Engineer: One arginine stands out at this site on the target, a Pseudomonadota lysozyme: a positive charge beside a largely greasy helix. Here are the sequences, target first, then the three-helix minibinder we start from.

Target: MRHIDTIIIHGAHTPPGMDIGVAEMRPWHTDPPPEGRGWDDIGYNYVIRRSGKTEPGRDLDRDGDVDEEIGAHAYGHNAQSIGICLVGGRAEDADRPDFNYTAAQMLALTVLVEHLRRRFPTIRRVIGHRDVNPGKACPCFDVGAFFAGMPEAATFQGGGA

Starting binder: MRLSEAVRRAYREFRRENPEFEVSLEEVAAAFRRLLEVAPSDSEEFRRFGRRLRAKLREWGFEEEDFEEETLRRLLAA

Folding the sequences together gives this model.
Amino acid sequence: MRHIDTIIIHGAHTPPGMDIGVAEMRPWHTDPPPEGRGWDDIGYNYVIRRSGKTEPGRDLDRDGDVDEEIGAHAYGHNAQSIGICLVGGRAEDADRPDFNYTAAQMLALTVLVEHLRRRFPTIRRVIGHRDVNPGKACPCFDVGAFFAGMPEAATFQGGGA
Amino acid sequence: MRLSEAVRRAYREFRRENPEFEVSLEEVAAAFRRLLEVAPSDSEEFRRFGRRLRAKLREWGFEEEDFEEETLRRLLAA
Repeated sequence: MRHIDTIIIHGAHTPPGMDIGVAEMRPWHTDPPPEGRGWDDIGYNYVIRRSGKTEPGRDLDRDGDVDEEIGAHAYGHNAQSIGICLVGGRAEDADRPDFNYTAAQMLALTVLVEHLRRRFPTIRRVIGHRDVNPGKACPCFDVGAFFAGMPEAATFQGGGA
Repeated sequence: MRLSEAVRRAYREFRRENPEFEVSLEEVAAAFRRLLEVAPSDSEEFRRFGRRLRAKLREWGFEEEDFEEETLRRLLAA
């Protein structure tokens, strides 16, 4: 079992009308350049669809345990983190960031985060991509503020940045 | 009470979308309470989300009086 100390939340930067998941996103990462990135699987451990459906992502050994997979979602942070992508985060009418995830998505995210914190008690931080990549708006909300006050927050609260 | 009905409806909807996730009603209730803490947010960043959340909570069984300040404090303290 790998040592996981961080959950990193991402947005897909997709408009709210685009209802997609892992099957649609995987080719964005696996297709050969220039169409895709030429990676060996989708970079996220999980994708949460607009409906709140949580889909397993990267699974190179095909054992169904995506939590043990080292992702490709945050340069310099993949080895000790789990990456969760929320579908959405772009305005419907323009290429700009927008906090437009559904209530079902945010409920599913919260359930998944608590599940992972119980499985990996070493998790000290739940942060957004923008917290480790200055200049990014992704995932378009303050993840630390959203999760403030959760149980066991004393070891967790110090990691908000 | 209205909170227990809303939690059960949220749980059923969650389970319908996520049949492969083995979570208890209690786990979903804890997540639901976290969402309730964000629902009345005055922060600019969360205000629009709070409106979307309140609309969904009504679908899940909350009534208008459940959003009164004192009622919410009791629900969140439980």

What holds the two together at the outset?

Analyst: That arginine is the target's Arg118, and the binder's Glu27, on helix 2, pairs with it in a salt bridge. Nearby, binder Leu35 and Val38 rest against target Met106, Leu107 and Phe146, while Phe46 and Phe49 on helix 3 cover Phe99. At the edges, binder Glu17 and Asn18 meet the target's Ser51 to Thr54 strand, and Arg48 pairs with Asp98. All of this, including every effect on binding we discuss, comes from a structure prediction model, not from a laboratory measurement.

Engineer: Take V7T first. Val7 is on helix 1 of the binder. How does the substitution fare?

Analyst: It scores far below the starting design, which remains the current lead. Val7 has no lasting contact with the target, and with Thr7 the model no longer settles on a reliable placement. The contacts cannot say why; perhaps the added polarity disturbs the binder's own packing.

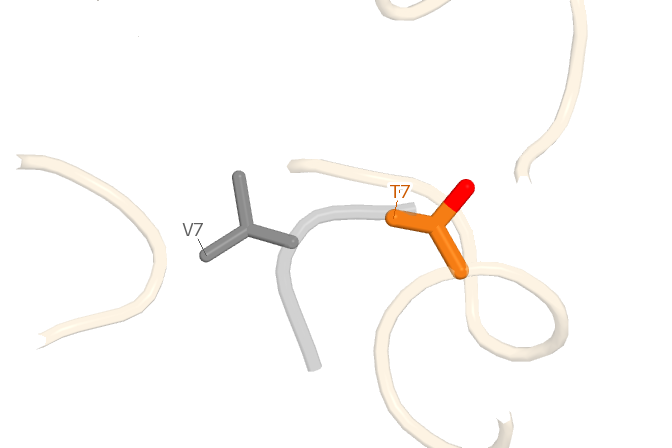
Close-up of V7T laid onto the earlier design's pose, old side chain gray and new one orange; no target residue, which would be blue, is close enough to be drawn. Only one of the repeated predictions is pictured each time, with dashes for its possible hydrogen bonds; some don't hold up in repeat predictions, and the text doesn't count them.

Engineer: The next step is F32Y, on helix 2. What does a tyrosine do there?

Analyst: F32Y is predicted to destabilize the complex, so the lead is unchanged. Phe32 only grazes target Leu107, whereas Tyr32 rests against it more fully. The extra contact evidently doesn't pay; the likely cost is a polar hydroxyl placed in greasy surroundings.

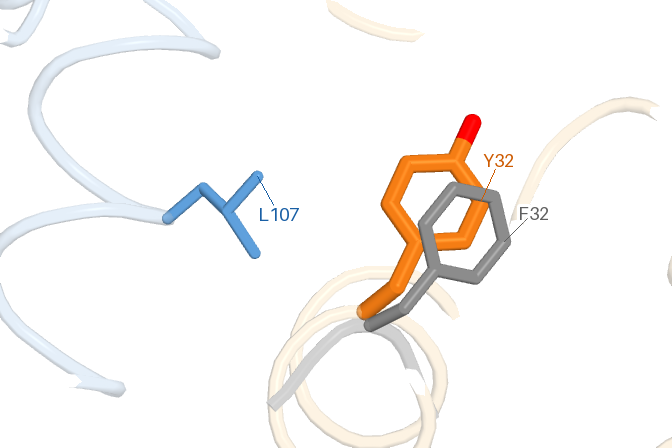
Close-up of F32Y beside target Leu107.

Engineer: And K56Q, towards the end of helix 3?

Analyst: This one is computed to be favorable, and K56Q becomes part of the current lead. Both Lys56 and Gln56 lie against target Ala103, so the contact itself survives. Glutamine is neutral, which probably suits a small nonpolar neighbor better than a lysine's charge. Elsewhere, binder Glu17 loses its packing against target Lys53.

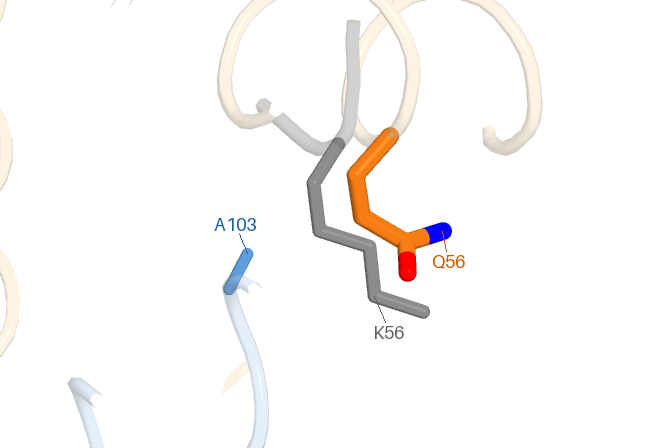
Close-up of K56Q beside target Ala103.

Engineer: With K56Q in place, the next substitution is L35I, in the middle of helix 2. These are two greasy residues of equal size. Does the swap matter?

Analyst: It does: L35I scores below the current lead and is dropped. Leu35 and Ile35 both touch target Met106 and Leu107, and the variant even gains contacts elsewhere, from Glu17 to Lys53 and from Phe49 to Ala103. Since greasiness is matched, the difference may lie in side-chain shape, though the contacts don't prove it.

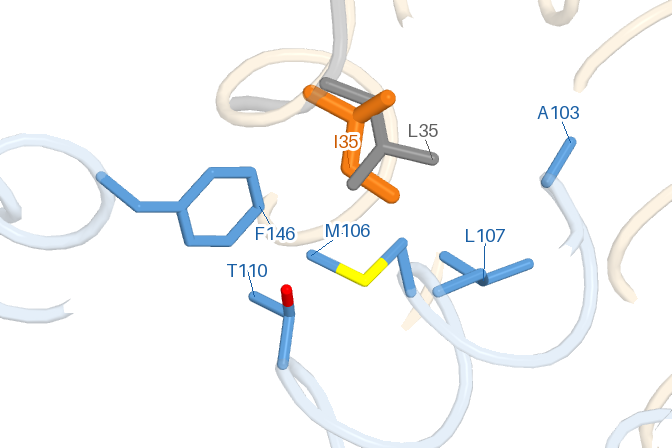
Close-up of L35I with target Ala103, Met106, Leu107, Thr110 and Phe146.

Engineer: Next comes P40L, also assigned to helix 2. What happens?

Analyst: P40L is predicted to stabilize the complex, so it joins K56Q in the current lead. Neither Pro40 nor Leu40 has a lasting contact with the target. Two contacts actually disappear, Glu26 with target Phe156 and Ala31 with Val111. The interface therefore doesn't explain the gain, which may come from within the binder.

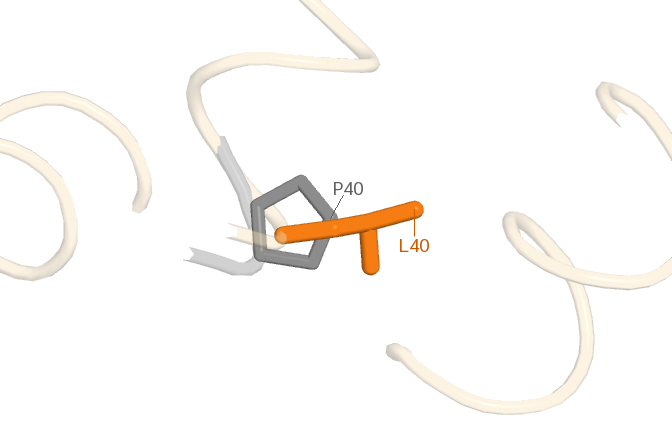
Close-up of P40L, with no target residue close enough to be drawn.

Engineer: Now the partner of that arginine. The step is E27Y, on helix 2.

Analyst: The substitution is computed to be strongly unfavorable, and the lead keeps Glu27. Glu27 both touches Arg118 and forms a salt bridge with it. Tyr27 instead bonds to the backbone of target Thr110 and rests against Val111, Glu114, Met150 and Phe156. That is a longer list of contacts, but the loss of paired opposite charges probably outweighs it. Binder Arg52 also loses its hydrogen bond to the backbone of Tyr101.

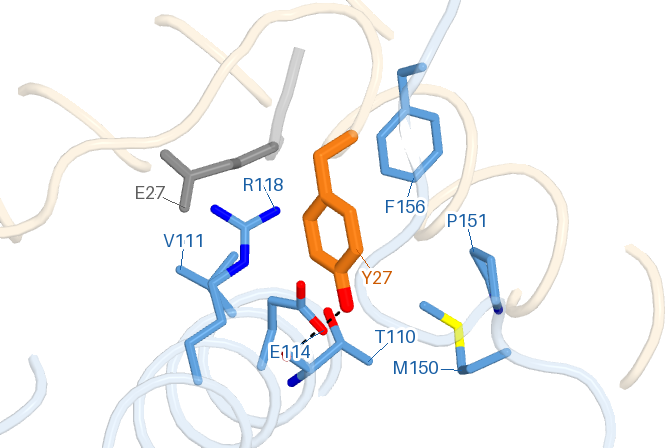
Close-up of E27Y with target Thr110, Val111, Glu114, Arg118, Met150, Pro151 and Phe156.

Engineer: On helix 1, E17M replaces a charge with a greasy chain. Better or worse?

Analyst: Neither: E17M scores level with the current lead, which is retained. Glu17 hydrogen-bonds to target Ser51 and lies against it. Met17 gives up that bond but touches both Ser51 and Lys53. One kind of contact seems to stand in for the other.

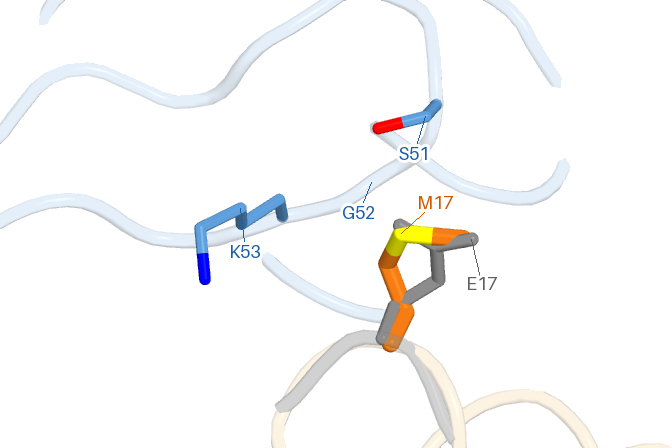
Close-up of E17M with target Ser51, Gly52 and Lys53.

Engineer: What if position 56 goes back to lysine, Q56K, now that Leu40 is present?

Analyst: Q56K scores below the current lead, so Gln56 stays. Gln56 rests against target Ala103, but Lys56 has no lasting contact here. A new salt bridge between binder Glu45 and target Arg130 doesn't rescue it. This agrees with the earlier step: a charged chain appears less suited than a neutral one beside Ala103.

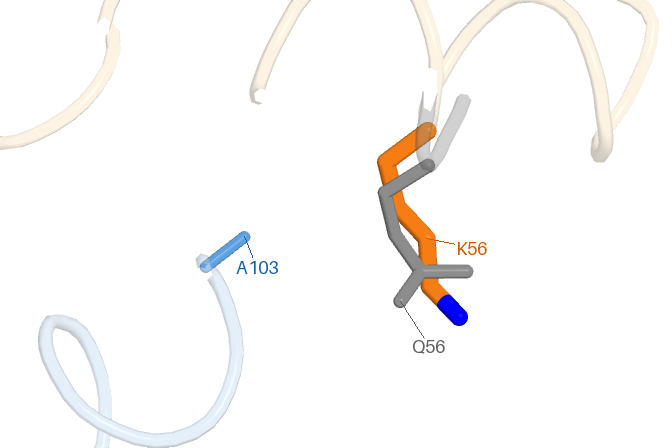
Close-up of Q56K beside target Ala103.

Engineer: Back to position 17 with something much larger, E17W.

Analyst: There is no meaningful predicted change, and the lead stands. The indole of Trp17 spreads over target Ser51 and Lys53, while Glu17's hydrogen bond to Ser51 is gone. Even a large aromatic surface seems to add little at this edge.

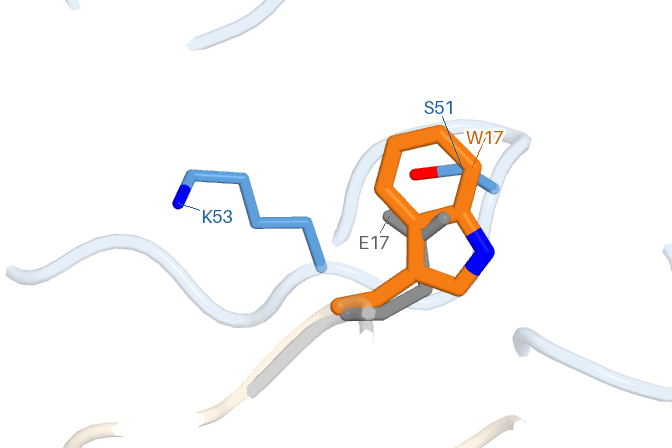
Close-up of E17W with target Ser51 and Lys53.

Engineer: L35N puts a polar side chain at the middle of helix 2. What does the model make of it?

Analyst: L35N is predicted to destabilize the complex severely, and Leu35 is kept. Leu35 covers target Met106 and Leu107. Asn35 leaves them, touching Phe146 and bonding to the backbone of Met150, and the whole pose shifts. Glu27 loses its salt bridge with Arg118 as well. A polar amide is probably a poor replacement for a greasy chain here, although the shift makes it hard to assign the loss to one contact.

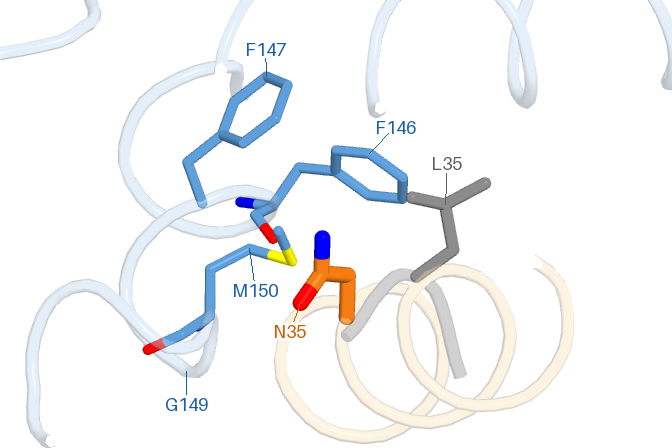
Close-up of L35N, the old binder laid onto the new pose, with target Phe146, Phe147, Gly149 and Met150.

Engineer: And N18S, in the loop after helix 1?

Analyst: It scores about even with the current lead, which doesn't change. Asn18 hydrogen-bonds to the backbone of target Gly52 and Thr54 and touches Lys53. The smaller Ser18 keeps only the bond to Thr54. Glu17 gains contacts with Lys53, which may offset part of what is lost.

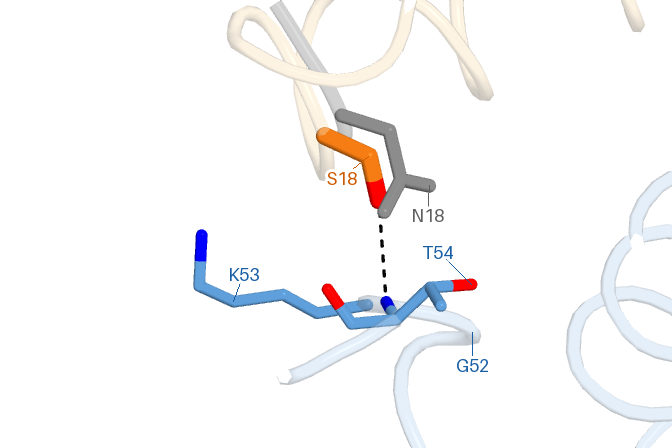
Close-up of N18S with target Gly52, Lys53 and Thr54.

Engineer: Position 17 again, with E17Q. This removes the charge but keeps the chain polar and similar in size.

Analyst: The result is a tie, and Glu17 remains in the lead. Gln17 preserves the hydrogen bond to target Ser51 and adds contact with Lys53. The negative charge itself therefore seems to matter little here, even with a lysine close by.

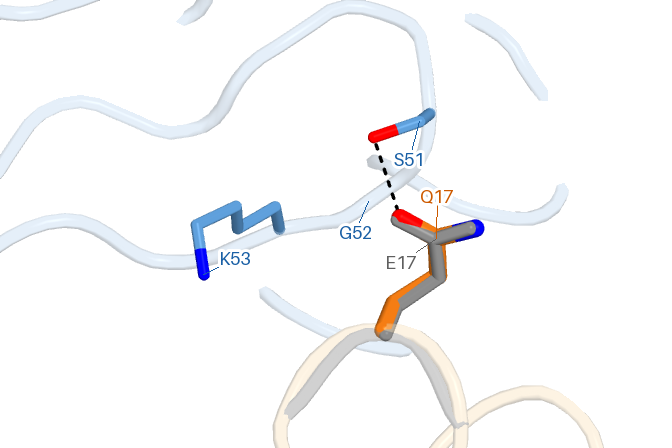
Close-up of E17Q with target Ser51, Gly52 and Lys53.

Engineer: R34K keeps the positive charge on helix 2. Is lysine an equal substitute?

Analyst: By the model's reckoning, roughly yes; the current lead is kept. Arg34 hydrogen-bonds to the backbone of target Ala145 and Phe146 and lies against Gly149 and Met150. Lys34 bonds to the backbone of Phe146 and Ala148 and touches Thr110, Phe147 and Met150. Either long, positively charged chain can apparently serve this stretch of backbone.

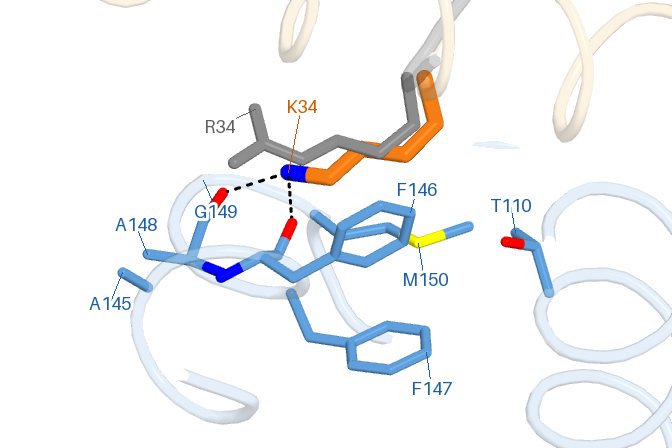
Close-up of R34K with target Thr110, Ala145, Phe146, Phe147, Ala148, Gly149 and Met150.

Engineer: At position 32, how about F32M, which is greasy but not aromatic?

Analyst: F32M is computed to be unfavorable, so Phe32 stays. Both side chains make only slight contact with target Leu107, so that contact explains little. Losing the aromatic ring may be what counts. Elsewhere, Glu45 gains a salt bridge with Arg130 but sits near the like charge of Asp142, and Glu17 no longer lies against Ser51.

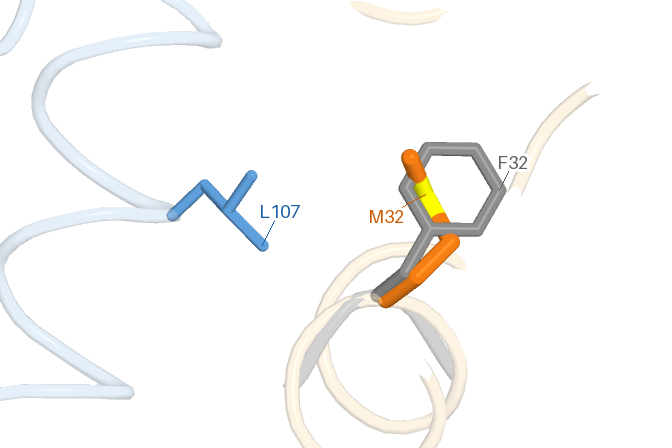
Close-up of F32M beside target Leu107.

Engineer: V28L makes a greasy residue on helix 2 slightly larger. Does that help?

Analyst: Not noticeably: the variant and the current lead score alike, and Val28 is kept. Val28 just brushes target Leu107, while Leu28 makes fuller contact. The extra greasy surface is apparently too modest to register.

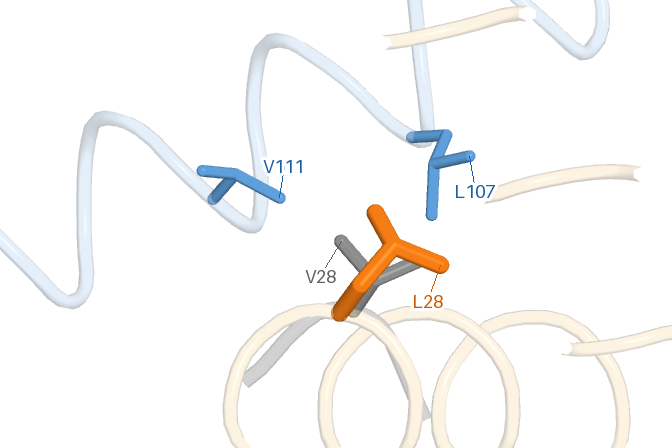
Close-up of V28L with target Leu107 and Val111.

Engineer: Now E45W, on helix 3, exchanging an acid for a large aromatic.

Analyst: E45W scores below the current lead and isn't adopted. Glu45 lies against target Phe99 and Phe141 and hydrogen-bonds to the backbone of Asp142. Trp45 touches Arg130, Phe141 and Asp142, but loses both Phe99 and that hydrogen bond. Its bulk probably doesn't make up for the lost polar contact.

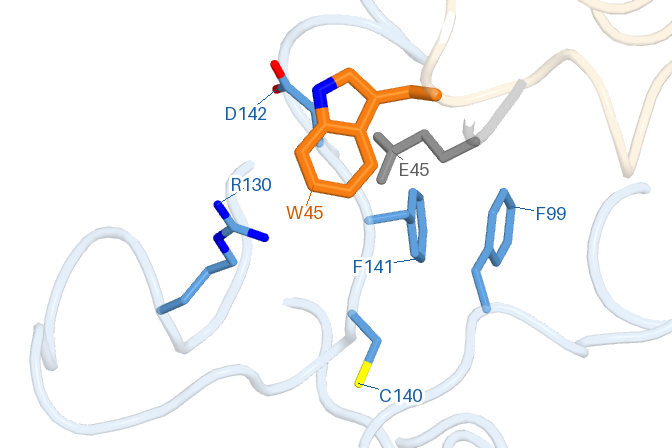
Close-up of E45W with target Phe99, Arg130, Cys140, Phe141 and Asp142.

Engineer: What about E27F, a purely greasy ring facing Arg118?

Analyst: The model puts it far below the current lead, so Glu27 is retained. Phe27 touches target Thr110, Val111, Glu114 and Met150, but the salt bridge with Arg118 is lost, as it is with tyrosine. Again, greasy contact seems unable to replace the charge pair.

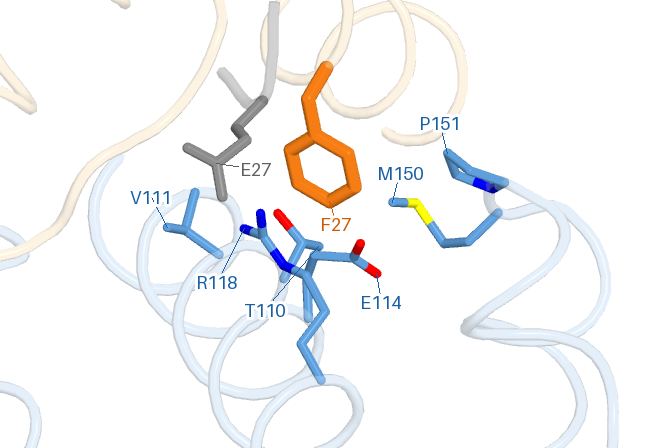
Close-up of E27F with target Thr110, Val111, Glu114, Arg118, Met150 and Pro151.

Engineer: E17A trims position 17 almost to nothing. Does the complex suffer?

Analyst: Hardly, according to the prediction: E17A is on a par with the current lead, which is unchanged. Ala17 loses the hydrogen bond to target Ser51 and only skims Ser51, Gly52 and Lys53. This side chain probably contributes little to predicted binding.

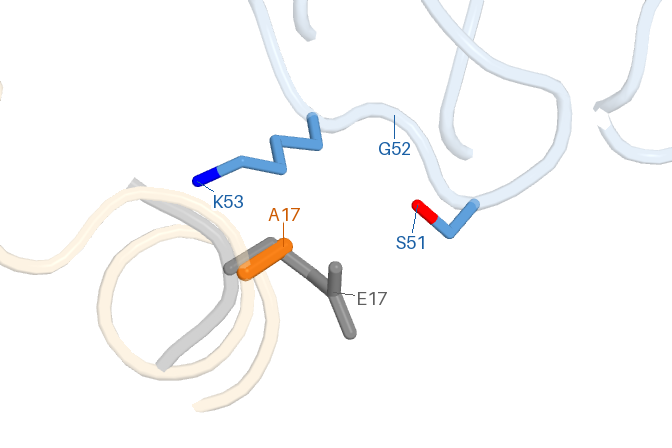
Close-up of E17A with target Ser51, Gly52 and Lys53.

Engineer: And A31L, which enlarges a small residue on helix 2?

Analyst: A31L is predicted to destabilize the complex by a wide margin, and Ala31 stays. Ala31 rests against target Thr110; Leu31 reaches Val111 too, and Glu17 and Phe21 gain contacts with the strand. The contacts show no loss that explains the drop, but the larger side chain may be too bulky for the space.

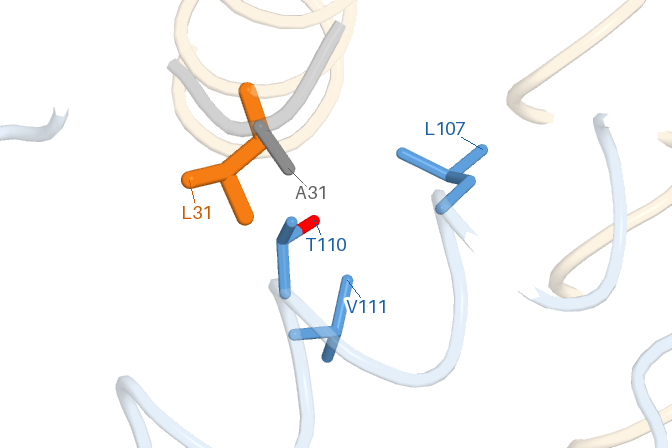
Close-up of A31L with target Leu107, Thr110 and Val111.

Engineer: So which design comes out best overall?

Analyst: The one carrying P40L and K56Q, which scores far above the starting design. Its interface is predicted with confidence.

Final binder: MRLSEAVRRAYREFRRENPEFEVSLEEVAAAFRRLLEVALSDSEEFRRFGRRLRAQLREWGFEEEDFEEETLRRLLAA

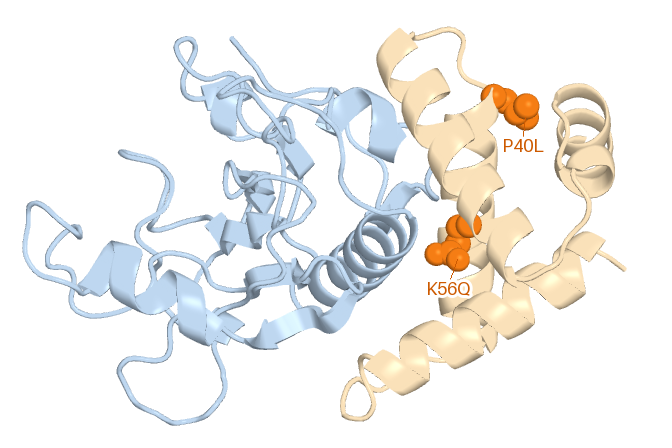
The whole final complex, target pale blue and binder pale orange, with the side chains that differ from the start shown as orange spheres.

Engineer: What does this target want from a binder, then?

Analyst: The predictions favor an acid at position 27 to pair with the target's Arg118; neither aromatic tried there makes up for it. They favor leucine at 35 against Met106 and Leu107, with isoleucine weaker and asparagine much weaker. Position 31 favors a small residue, and 32 favors phenylalanine over tyrosine or methionine, though its slight target contact leaves the reason open. On helix 3, Glu45 is preferred to tryptophan near Phe99 and Asp142, and neutral glutamine to lysine beside Ala103.

Some positions are tolerant. At 34, arginine and lysine look equivalent, so a long positive chain seems to suffice. Position 17 accepts every replacement tried, while 18 and 28 each accept the one tested.

Phe14, Val38, Phe46, Phe49, Arg48 and Arg52 also make contacts in the final model, but no substitution tests them, so their importance is only presumed. Val7 and Pro40 add a caution: residues without lasting target contact can still shift the prediction strongly, or usefully. What to avoid, on this evidence, is breaking the Arg118 charge pair, putting polarity at position 35, adding bulk at 31, or judging a substitution by how many contacts it gains.